# Editing a nanobody against a nuclear transport factor 2 family protein

The target, a nuclear transport factor 2 family protein from Mesorhizobium, or possibly one domain of it: MDESCTWHTPGKSPIAGDYEGREATFGQFGRYGGETNGTFRADLLHVMASEDGRVVGVHRNTGERNGKRLDVLCCIVFDIKNGKVIDGREHFYDLYAWDAFWA

The starting nanobody: EVQLVESGGGLVQPGGSLRLSCAASGYTLSGKLVGWYRQAPGKGREFVAAIEPDGDTVYADSVKGRFTISRDNSKNTVYLQMNSLRAEDTAVYYCAADQDVFTMTWYWGQGTQVTVSS

Computed backbone of the complex, before any changes:
């Protein structure tokens, strides 16, 4: 991760937002783990890349929280520069399910 | 089966030092993103420190200058050296490792208790 990287979580849930810098981005990932008591998983299914260095990862996100279960697919669009992620943007197949899980 | 096991926690007086260890089995930590998080009772899990695949380190502002993360690949272990401990550092400390570069999937340890009290 680049030290000035940015991370974007969509939706209207309390965890949604734009996170600037490595510390804030790692904080967001820790939030996924902490809020699900360590059950959050993002299993990589596919990786695609363009010639200009954009990478898309398709992940299956699963977890348990407050009696709810998450099982959604996510596309994360990465901008890569000099072998480092400089931007990551999450796009969920079912954003309503994502928002409901974190509500 | 991937397991991360934290150790080195305990009771220490303010101003003291502890060194936490995270030993992995079933998973090679070399070349991986590995981090330390902590969770105090009734609070969310907070980022503490990370060591990136290239060896670059990241620290939360609250611990910068006091904590040092390091890696020993020959022992498949990551350490957190904690100096100048304060009462607010009291928490369960968790080791986390990224499964793949682009998944941002974390394997989580079970945690080790650190208590700083006079």
């Amino acid at each position: 991760m680049d030290e000035s990287c940015t991370w974007h979580t969509p939706g209207k849930s309390p965890i949604a937002g734009d996170y600037e810098g490595r510390e804030a981005t790692f904080g967001q990932f820790g939030r996924y783990g902490g809020e699900t008591n360590g059950t959050f998983r993002a299993d990589l299914l596919h990786v695609m890349a363009s010639e200009d260095g954009r990478v898309v990862g398709v992940h299956r996100n699963t977890g348990e929280r407050n009696g709810k279960r998450l099982d959604v697919l996510c596309c994360i669009v990465f901008d890569i520069k000099n072998g480092k992620v400089i931007d990551g943007r999450e796009h969920f197949y079912d954003l309503y399910a994502w928002d409901a899980f974190w509500a | 089966e991937v397991q991360l096991v934290e150790s080195g926690g305990g009771l220490v007086q303010p101003g003291g030092s502890l060194r936490l260890s995270c030993a992995a089995s079933g998973y090679t930590l070399s070349g991986k993103l590995v981090g330390w998080y902590r969770q105090a009772p009734g609070k969310g899990r907070e980022f503490v420190a990370a060591i990136e695949p290239d060896g670059d380190t990241v620290y939360a502002d609250s611990v910068k200058g006091r904590f040092t993360i390091s890696r020993d690949n020959s022992k498949n272990t990551v350490y957190l050296q904690m100096n100048s401990l304060r009462a607010e550092d009291t928490a369960v400390y968790y080791c986390a490792a990224d499964q793949d570069v682009f998944t941002m999937t974390w394997y989580w340890g079970q945690g080790t208790q650190v208590t700083v009290s006079s």

Residues are numbered sequentially along each chain, without an antibody numbering scheme. The site spans a helical stretch of the target, including Arg22, Phe26 and Phe29, and strands carrying Trp7, Ala42, His59, Phe78 and Lys84. The binder's CDR2 loop lies near the target's Arg22 and Lys84, its framework rests against the helix, and CDR3 reaches the strands.

All structures and binding effects described here are computed predictions, and none has been measured. Each mutant is made from, and compared with, the best design so far, called the template. Edited residues belong to the binder, and the partners they touch belong to the target.

## L33A and D54Y

Leu33 in CDR1 rests against the target's Phe26, and Asp54 in CDR2 forms a salt bridge with Lys84. With alanine and tyrosine in their places, predicted binding is about unchanged, and the template stays. Neither new residue holds a steady contact. The binder's Glu52 and Trp106 now reach Phe26, which may compensate.

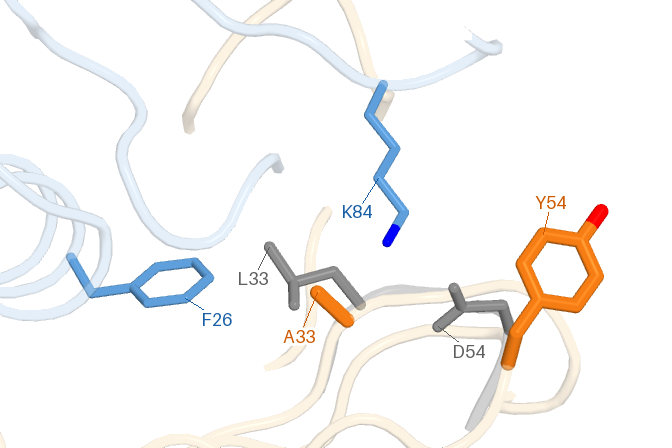
L33A and D54Y near target Phe26 and Lys84, with old side chains in gray, new ones in orange and target residues in blue. Dashes in these pictures mark polar contacts in a single prediction; the text follows the consensus of the predictions, so the two can differ.

## V58K and F102Y

Val58 in CDR2 touches the target's Arg22 and Phe26, while Phe102 in CDR3 meets Phe78. This mutant is less likely to bind, by the model. Its placement on the target is too uncertain to read contacts from. Lysine beside Arg22, or a hydroxyl among hydrophobic side chains, could each be unfavorable.

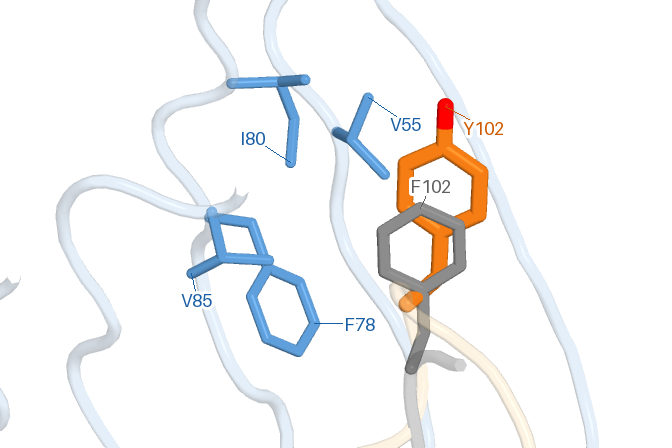
F102Y with target Val55, Phe78, Ile80 and Val85.

## V58A and M104P

Val58, against the target's Arg22 and Phe26, shrinks to alanine. Met104 in CDR3, which touches Met1, Trp7 and Phe29, becomes proline. The pair brings a predicted gain and becomes the template.

Ala58 keeps only Arg22, and the neighboring binder Thr57 adds a backbone hydrogen bond to it. Pro104 nestles among the target's Trp7, Phe29, Tyr32 and Ile76. Proline's compact ring may suit this aromatic pocket while stiffening the loop, though this mutant cannot separate the two edits.

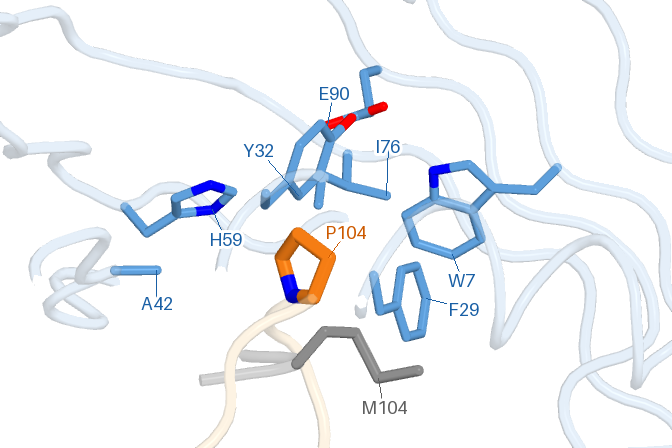
M104P with target Trp7, Phe29, Tyr32 and Ile76.

## D56R and P104V

In the template, Asp56 in CDR2 forms salt bridges with the target's Arg22 and Lys84, and Pro104 occupies the aromatic pocket. Arginine and valine together give a predicted loss. Arg56 hydrogen-bonds to the target's Met1 backbone but puts positive charge beside both former partners, and Val104 misses Ile76. Either repulsion or poorer fit could be responsible.

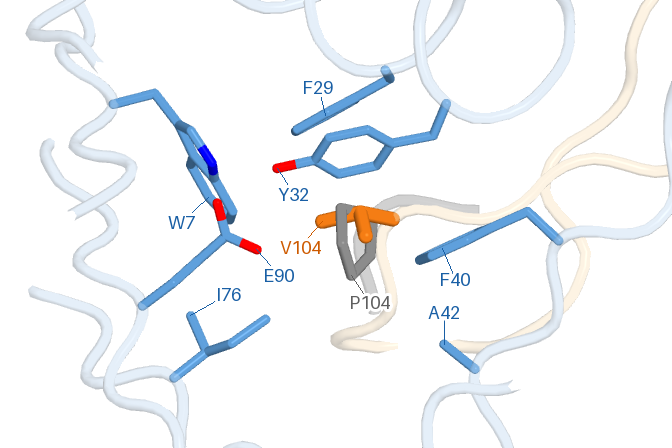
P104V with target Trp7, Phe29, Tyr32 and Ile76.

## W106F

Trp106 in CDR3 lies against the target's Phe29. With phenylalanine there, the design is more likely to bind, by the model, and this edit is carried forward. Phe106 keeps the same partner, while the binder's Gln99 gains Arg41 and Thr57 loses its bond to Arg22. The smaller ring may fit more easily beside the helix, but the contacts offer no clear explanation.

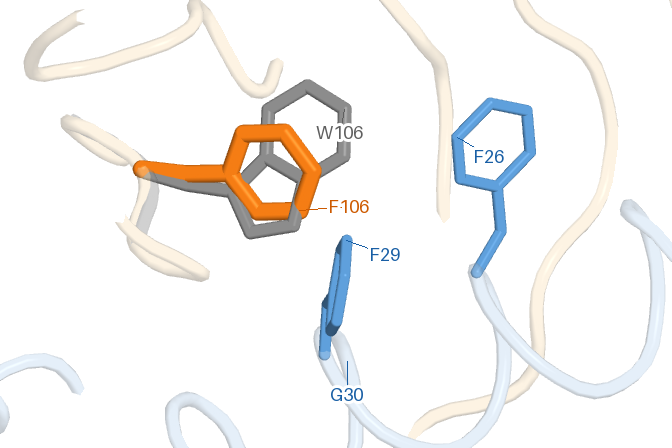
W106F with target Phe26, Phe29 and Gly30.

## A58V

Ala58, which touches the target's Arg22, returns to valine. The result is a predicted loss. Val58 regains Phe26, but the binder's Asp56 loses its salt bridge with Lys84, and Gln99 lets go of Arg41 and Ala42. Extra bulk here probably shifts the binder, so a local contact comes at the expense of others.

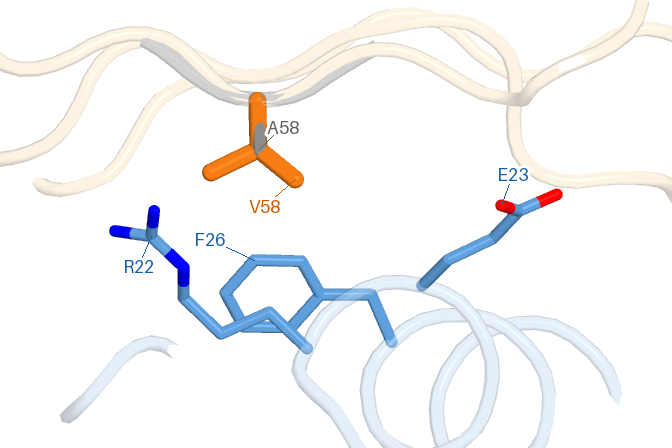
A58V with target Arg22, Glu23 and Phe26.

## A58H and F102L

Ala58 sits against the target's Arg22, and Phe102 now lies in a hydrophobic patch of Val47, Val55, Phe78 and Ile80. Histidine and leucine leave the mutant less likely to bind, by the model. His58 hydrogen-bonds to Arg22, but the salt bridges from binder Glu52 and Asp54 disappear. Leu102 gains a backbone hydrogen bond to His59 while losing Val55 and Ile80. Crowding at one position and underfilling at the other may both contribute.

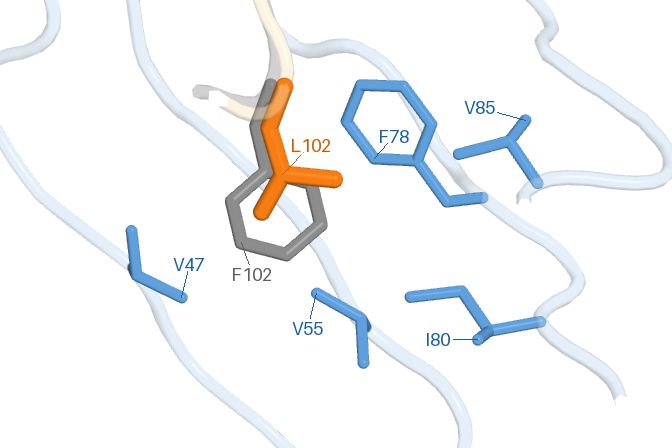
F102L with target Val47, Val55, Phe78 and Ile80.

## F102I

Phe102, in the same hydrophobic patch, changes alone to isoleucine. A predicted loss follows. Like leucine, Ile102 keeps the target's Val47 and Phe78 and bonds through its backbone to His59, but misses Val55 and Ile80. Hydrophobicity alone seems insufficient, as the patch appears to need the reach of a ring.

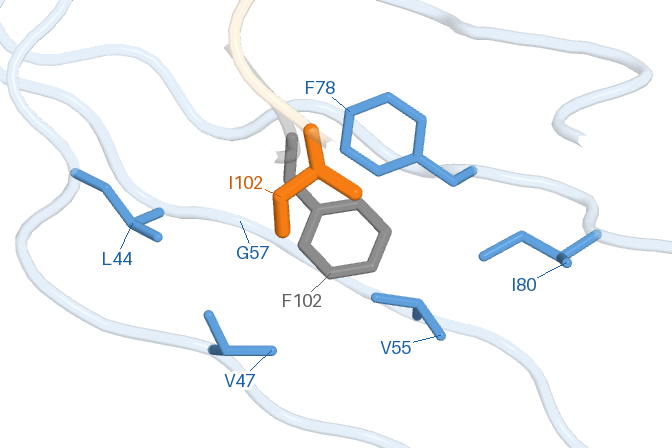
F102I with target Val47, Val55, Phe78 and Ile80.

## D56A and F102V

These edits replace Asp56, paired with the target's Arg22 and Lys84, and Phe102, which spans the hydrophobic patch. The predicted loss is large. Ala56 has no lasting partner. Val102 touches Leu44 and Phe78 and makes the His59 backbone bond, leaving the rest of the patch uncovered. Giving up charge pairing and hydrophobic coverage together plausibly explains the size of the drop.

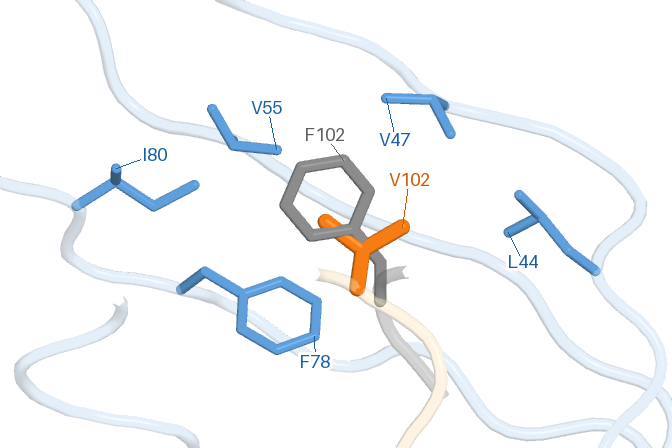
F102V with target Leu44, Val47, Val55, Phe78 and Ile80.

## D54K and P104W

Asp54 pairs with the target's Lys84, and Pro104 contacts Trp7, Phe29, Tyr32 and Ile76. With lysine and tryptophan, the mutant is far less likely to bind, by the model. Lys54 finds no stable partner, and Trp104 trades Tyr32 and Ile76 for Phe78. The binder's Asp56 also loses Arg22. Charge reversal and an oversized pocket residue are both plausible causes.

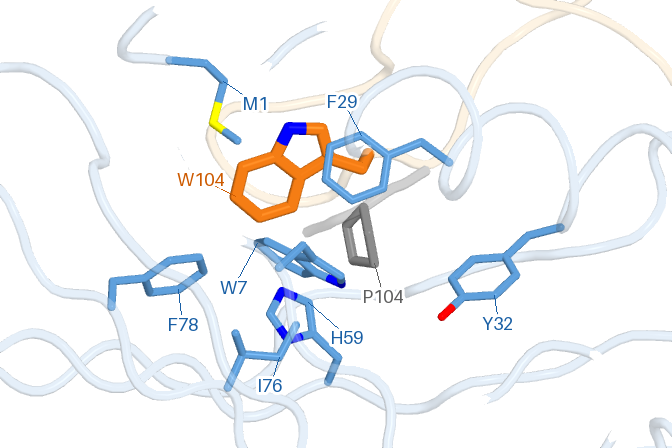
P104W with target Trp7, Phe29, Tyr32, Ile76 and Phe78.

## T105S

Thr105 in CDR3 lies along the target's Phe40, Arg41 and Ala42. Serine, smaller by a methyl group, produces a large predicted gain, and the mutant becomes the template.

Ser105 keeps those partners and adds a hydrogen bond to the Ala42 backbone. Nearby, the binder's Gln99 hydrogen-bonds to Asp43 and Thr103 to His59, while Phe102 exchanges Val47 for Val85 and Pro104 loses Tyr32. Removing the methyl probably lets the loop settle against the strand, where its polar groups can find partners.

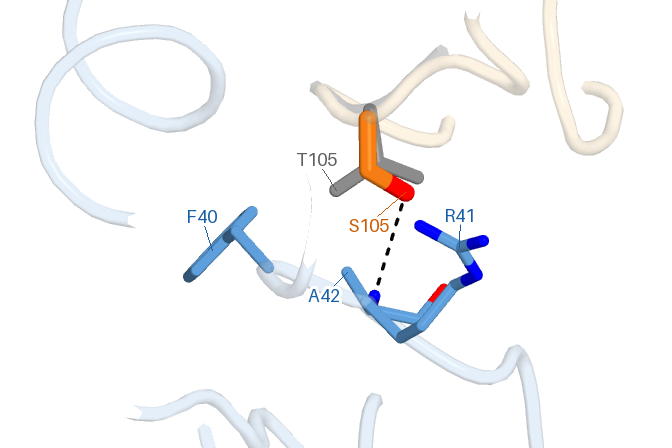
T105S with target Phe40, Arg41 and Ala42.

## E52Y

Glu52 in CDR2 makes a salt bridge with the target's Arg22 and a hydrogen bond to the Met1 backbone. Changing it to tyrosine gives a large predicted loss. Tyr52 leans on Arg22 and Phe26 without replacing either polar link. In the binder's framework, Tyr37 loses its hold on Phe26 and Phe47 loses Glu23, suggesting that the ring displaces the binder along the helix.

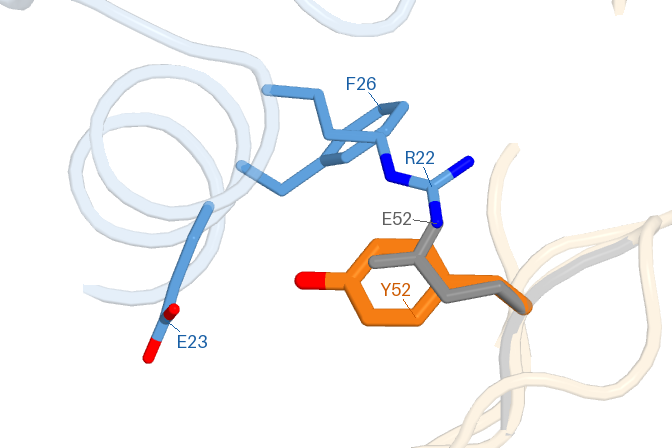
E52Y with target Arg22, Glu23 and Phe26, the old binder laid onto the new pose.

## D54L

Asp54, salt-bridged to the target's Lys84, becomes leucine. By the model, this mutant is less likely to bind. Leu54 makes no persistent contact, and the binder's Thr103 loses its hydrogen bond to His59. The charge pair seems useful in this template, although the neutral result for D54Y with L33A suggests that its value depends on context.

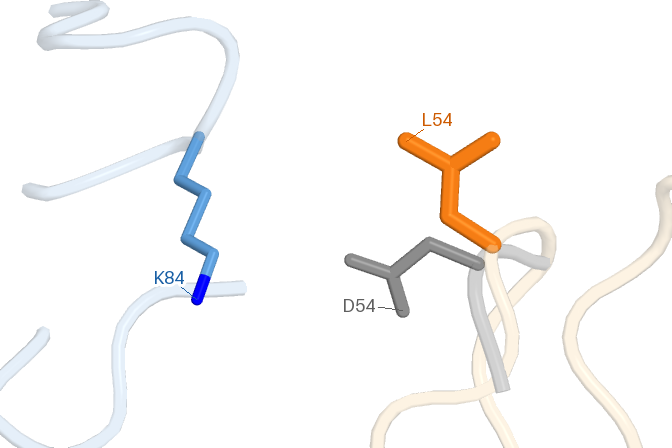
D54L with target Lys84.

## D56N and D100S

Asp56 bridges the target's Arg22 and Lys84, and Asp100 in CDR3 rests against Leu44. Asparagine and serine at these positions bring a predicted loss. Both new residues only graze the old partners. Asparagine has nearly the shape of aspartate, which points to a role for the charge, but the shorter residue at 100 may share responsibility.

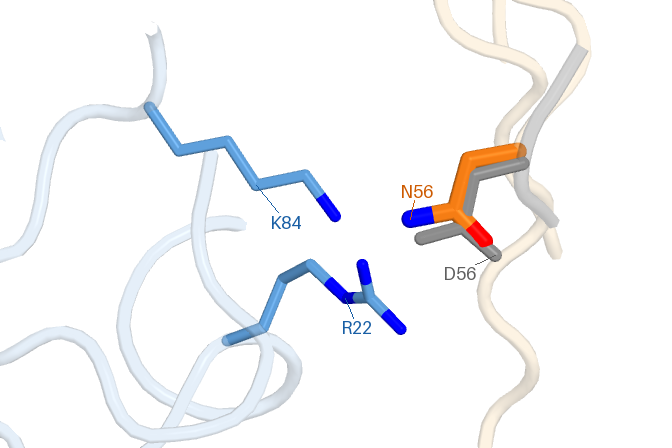
D56N with target Arg22 and Lys84.

## D56R

Asp56, between the target's Arg22 and Lys84, now changes to arginine with no accompanying edit. The mutant is far less likely to bind, by the model. Arg56 again reaches the Met1 backbone and crowds the positive pair, while the binder's Asp54 loses its bridge to Lys84. Repulsion in place of attraction is the likely cause, consistent with every mutant that removes this acid.

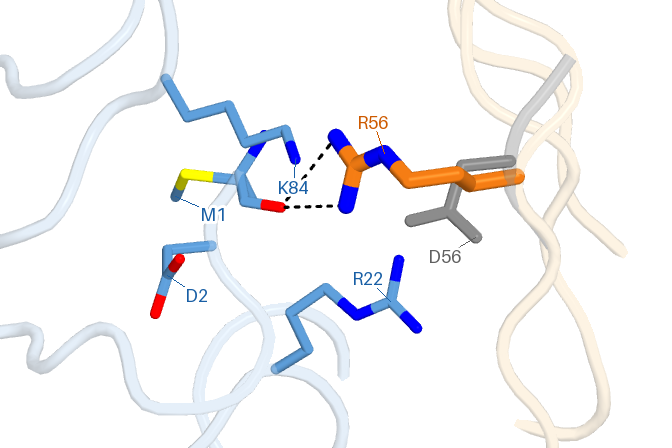
D56R with target Met1, Arg22 and Lys84.

## L33F

Leu33, against the target's Phe26, grows to phenylalanine. This is a predicted loss. Phe33 still touches Phe26, and the binder's Glu52 joins it, but Pro104 loses Trp7. The larger ring may nudge CDR3 out of place, though these small contact changes leave the reason uncertain.

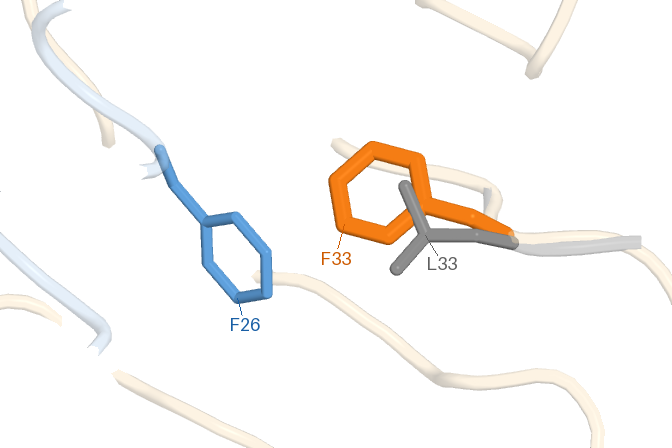
L33F with target Phe26.

## P104M

Pro104, now touching the target's Trp7, Phe29, Ala42 and Ile76, reverts to methionine. The reversal causes a large predicted loss. Met104 keeps Trp7 and Phe29 but swaps the others for Phe78, and the hydrogen bonds from binder Gln99 and Thr103 vanish. This isolates the value of proline, which probably both fits the pocket and shapes the loop for its neighbors.

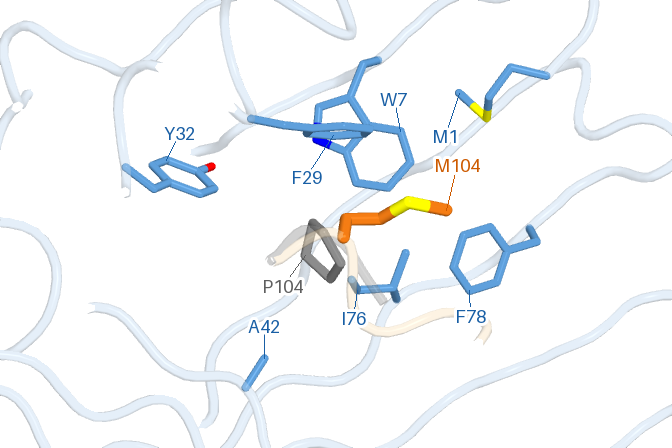
P104M with target Trp7, Phe29, Ala42, Ile76 and Phe78.

## Q99F

Gln99 in CDR3 hydrogen-bonds to the target's Asp43. With phenylalanine instead, the design is less likely to bind, by the model. Phe99 lies against Arg41 and Asp43 but cannot supply that bond, and the binder's Thr103 loses its bond to His59. This charged stretch of strand appears to prefer a polar partner.

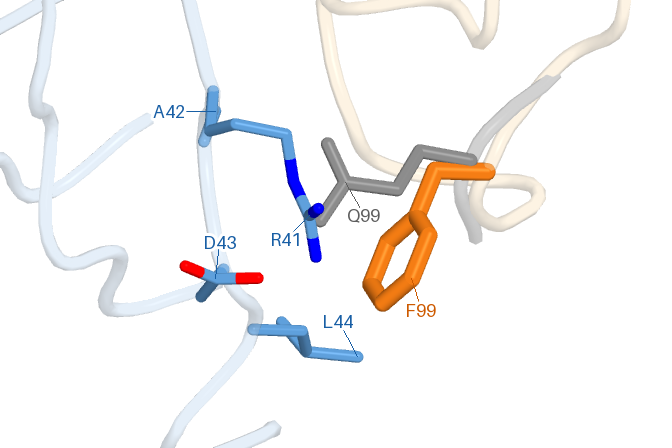
Q99F with target Arg41, Ala42, Asp43 and Leu44.

## The final design

The best design overall carries V58A, M104P, T105S and W106F. It shows a large predicted gain over the start, and its interface is modelled with confidence.

Its sequence: EVQLVESGGGLVQPGGSLRLSCAASGYTLSGKLVGWYRQAPGKGREFVAAIEPDGDTAYADSVKGRFTISRDNSKNTVYLQMNSLRAEDTAVYYCAADQDVFTPSFYWGQGTQVTVSS

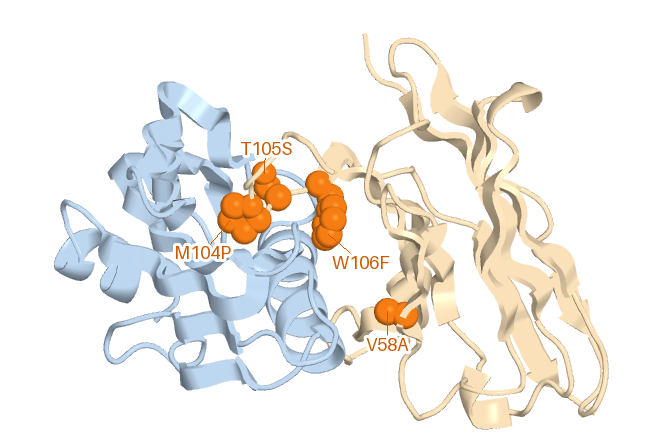
The final complex, with the target in pale blue, the binder in pale orange and side chains that differ from the start as orange spheres.

## What this target wants from a binder

Facing the target's Arg22 and Lys84, the predictions favor acidic residues at binder positions 52, 54 and 56, with a small alanine at 58. The evidence is strongest for Glu52 and Asp56. Around the target's Phe26, they favor leucine over phenylalanine at 33. Framework residues Tyr37, Phe47 and Trp108 also line the helix, but their importance is untested.

In CDR3, the predictions favor phenylalanine at 102 to span the target's hydrophobic patch around Phe78, proline at 104 in the pocket by Trp7 and Phe29, and phenylalanine at 106 against Phe29. Along the target's Phe40 to Asp43, they favor serine at 105 and glutamine at 99 as hydrogen-bonding partners.

They disfavor positive charge near the target's Arg22 and Lys84, aliphatic replacements at 102, aromatic rings in place of the polar residues at 52 and 99, and added bulk at 33, 58, 104 or 105. Every retained edit makes a side chain smaller, suggesting that this site rewards a close fit that preserves the charge pairs and hydrogen bonds around it.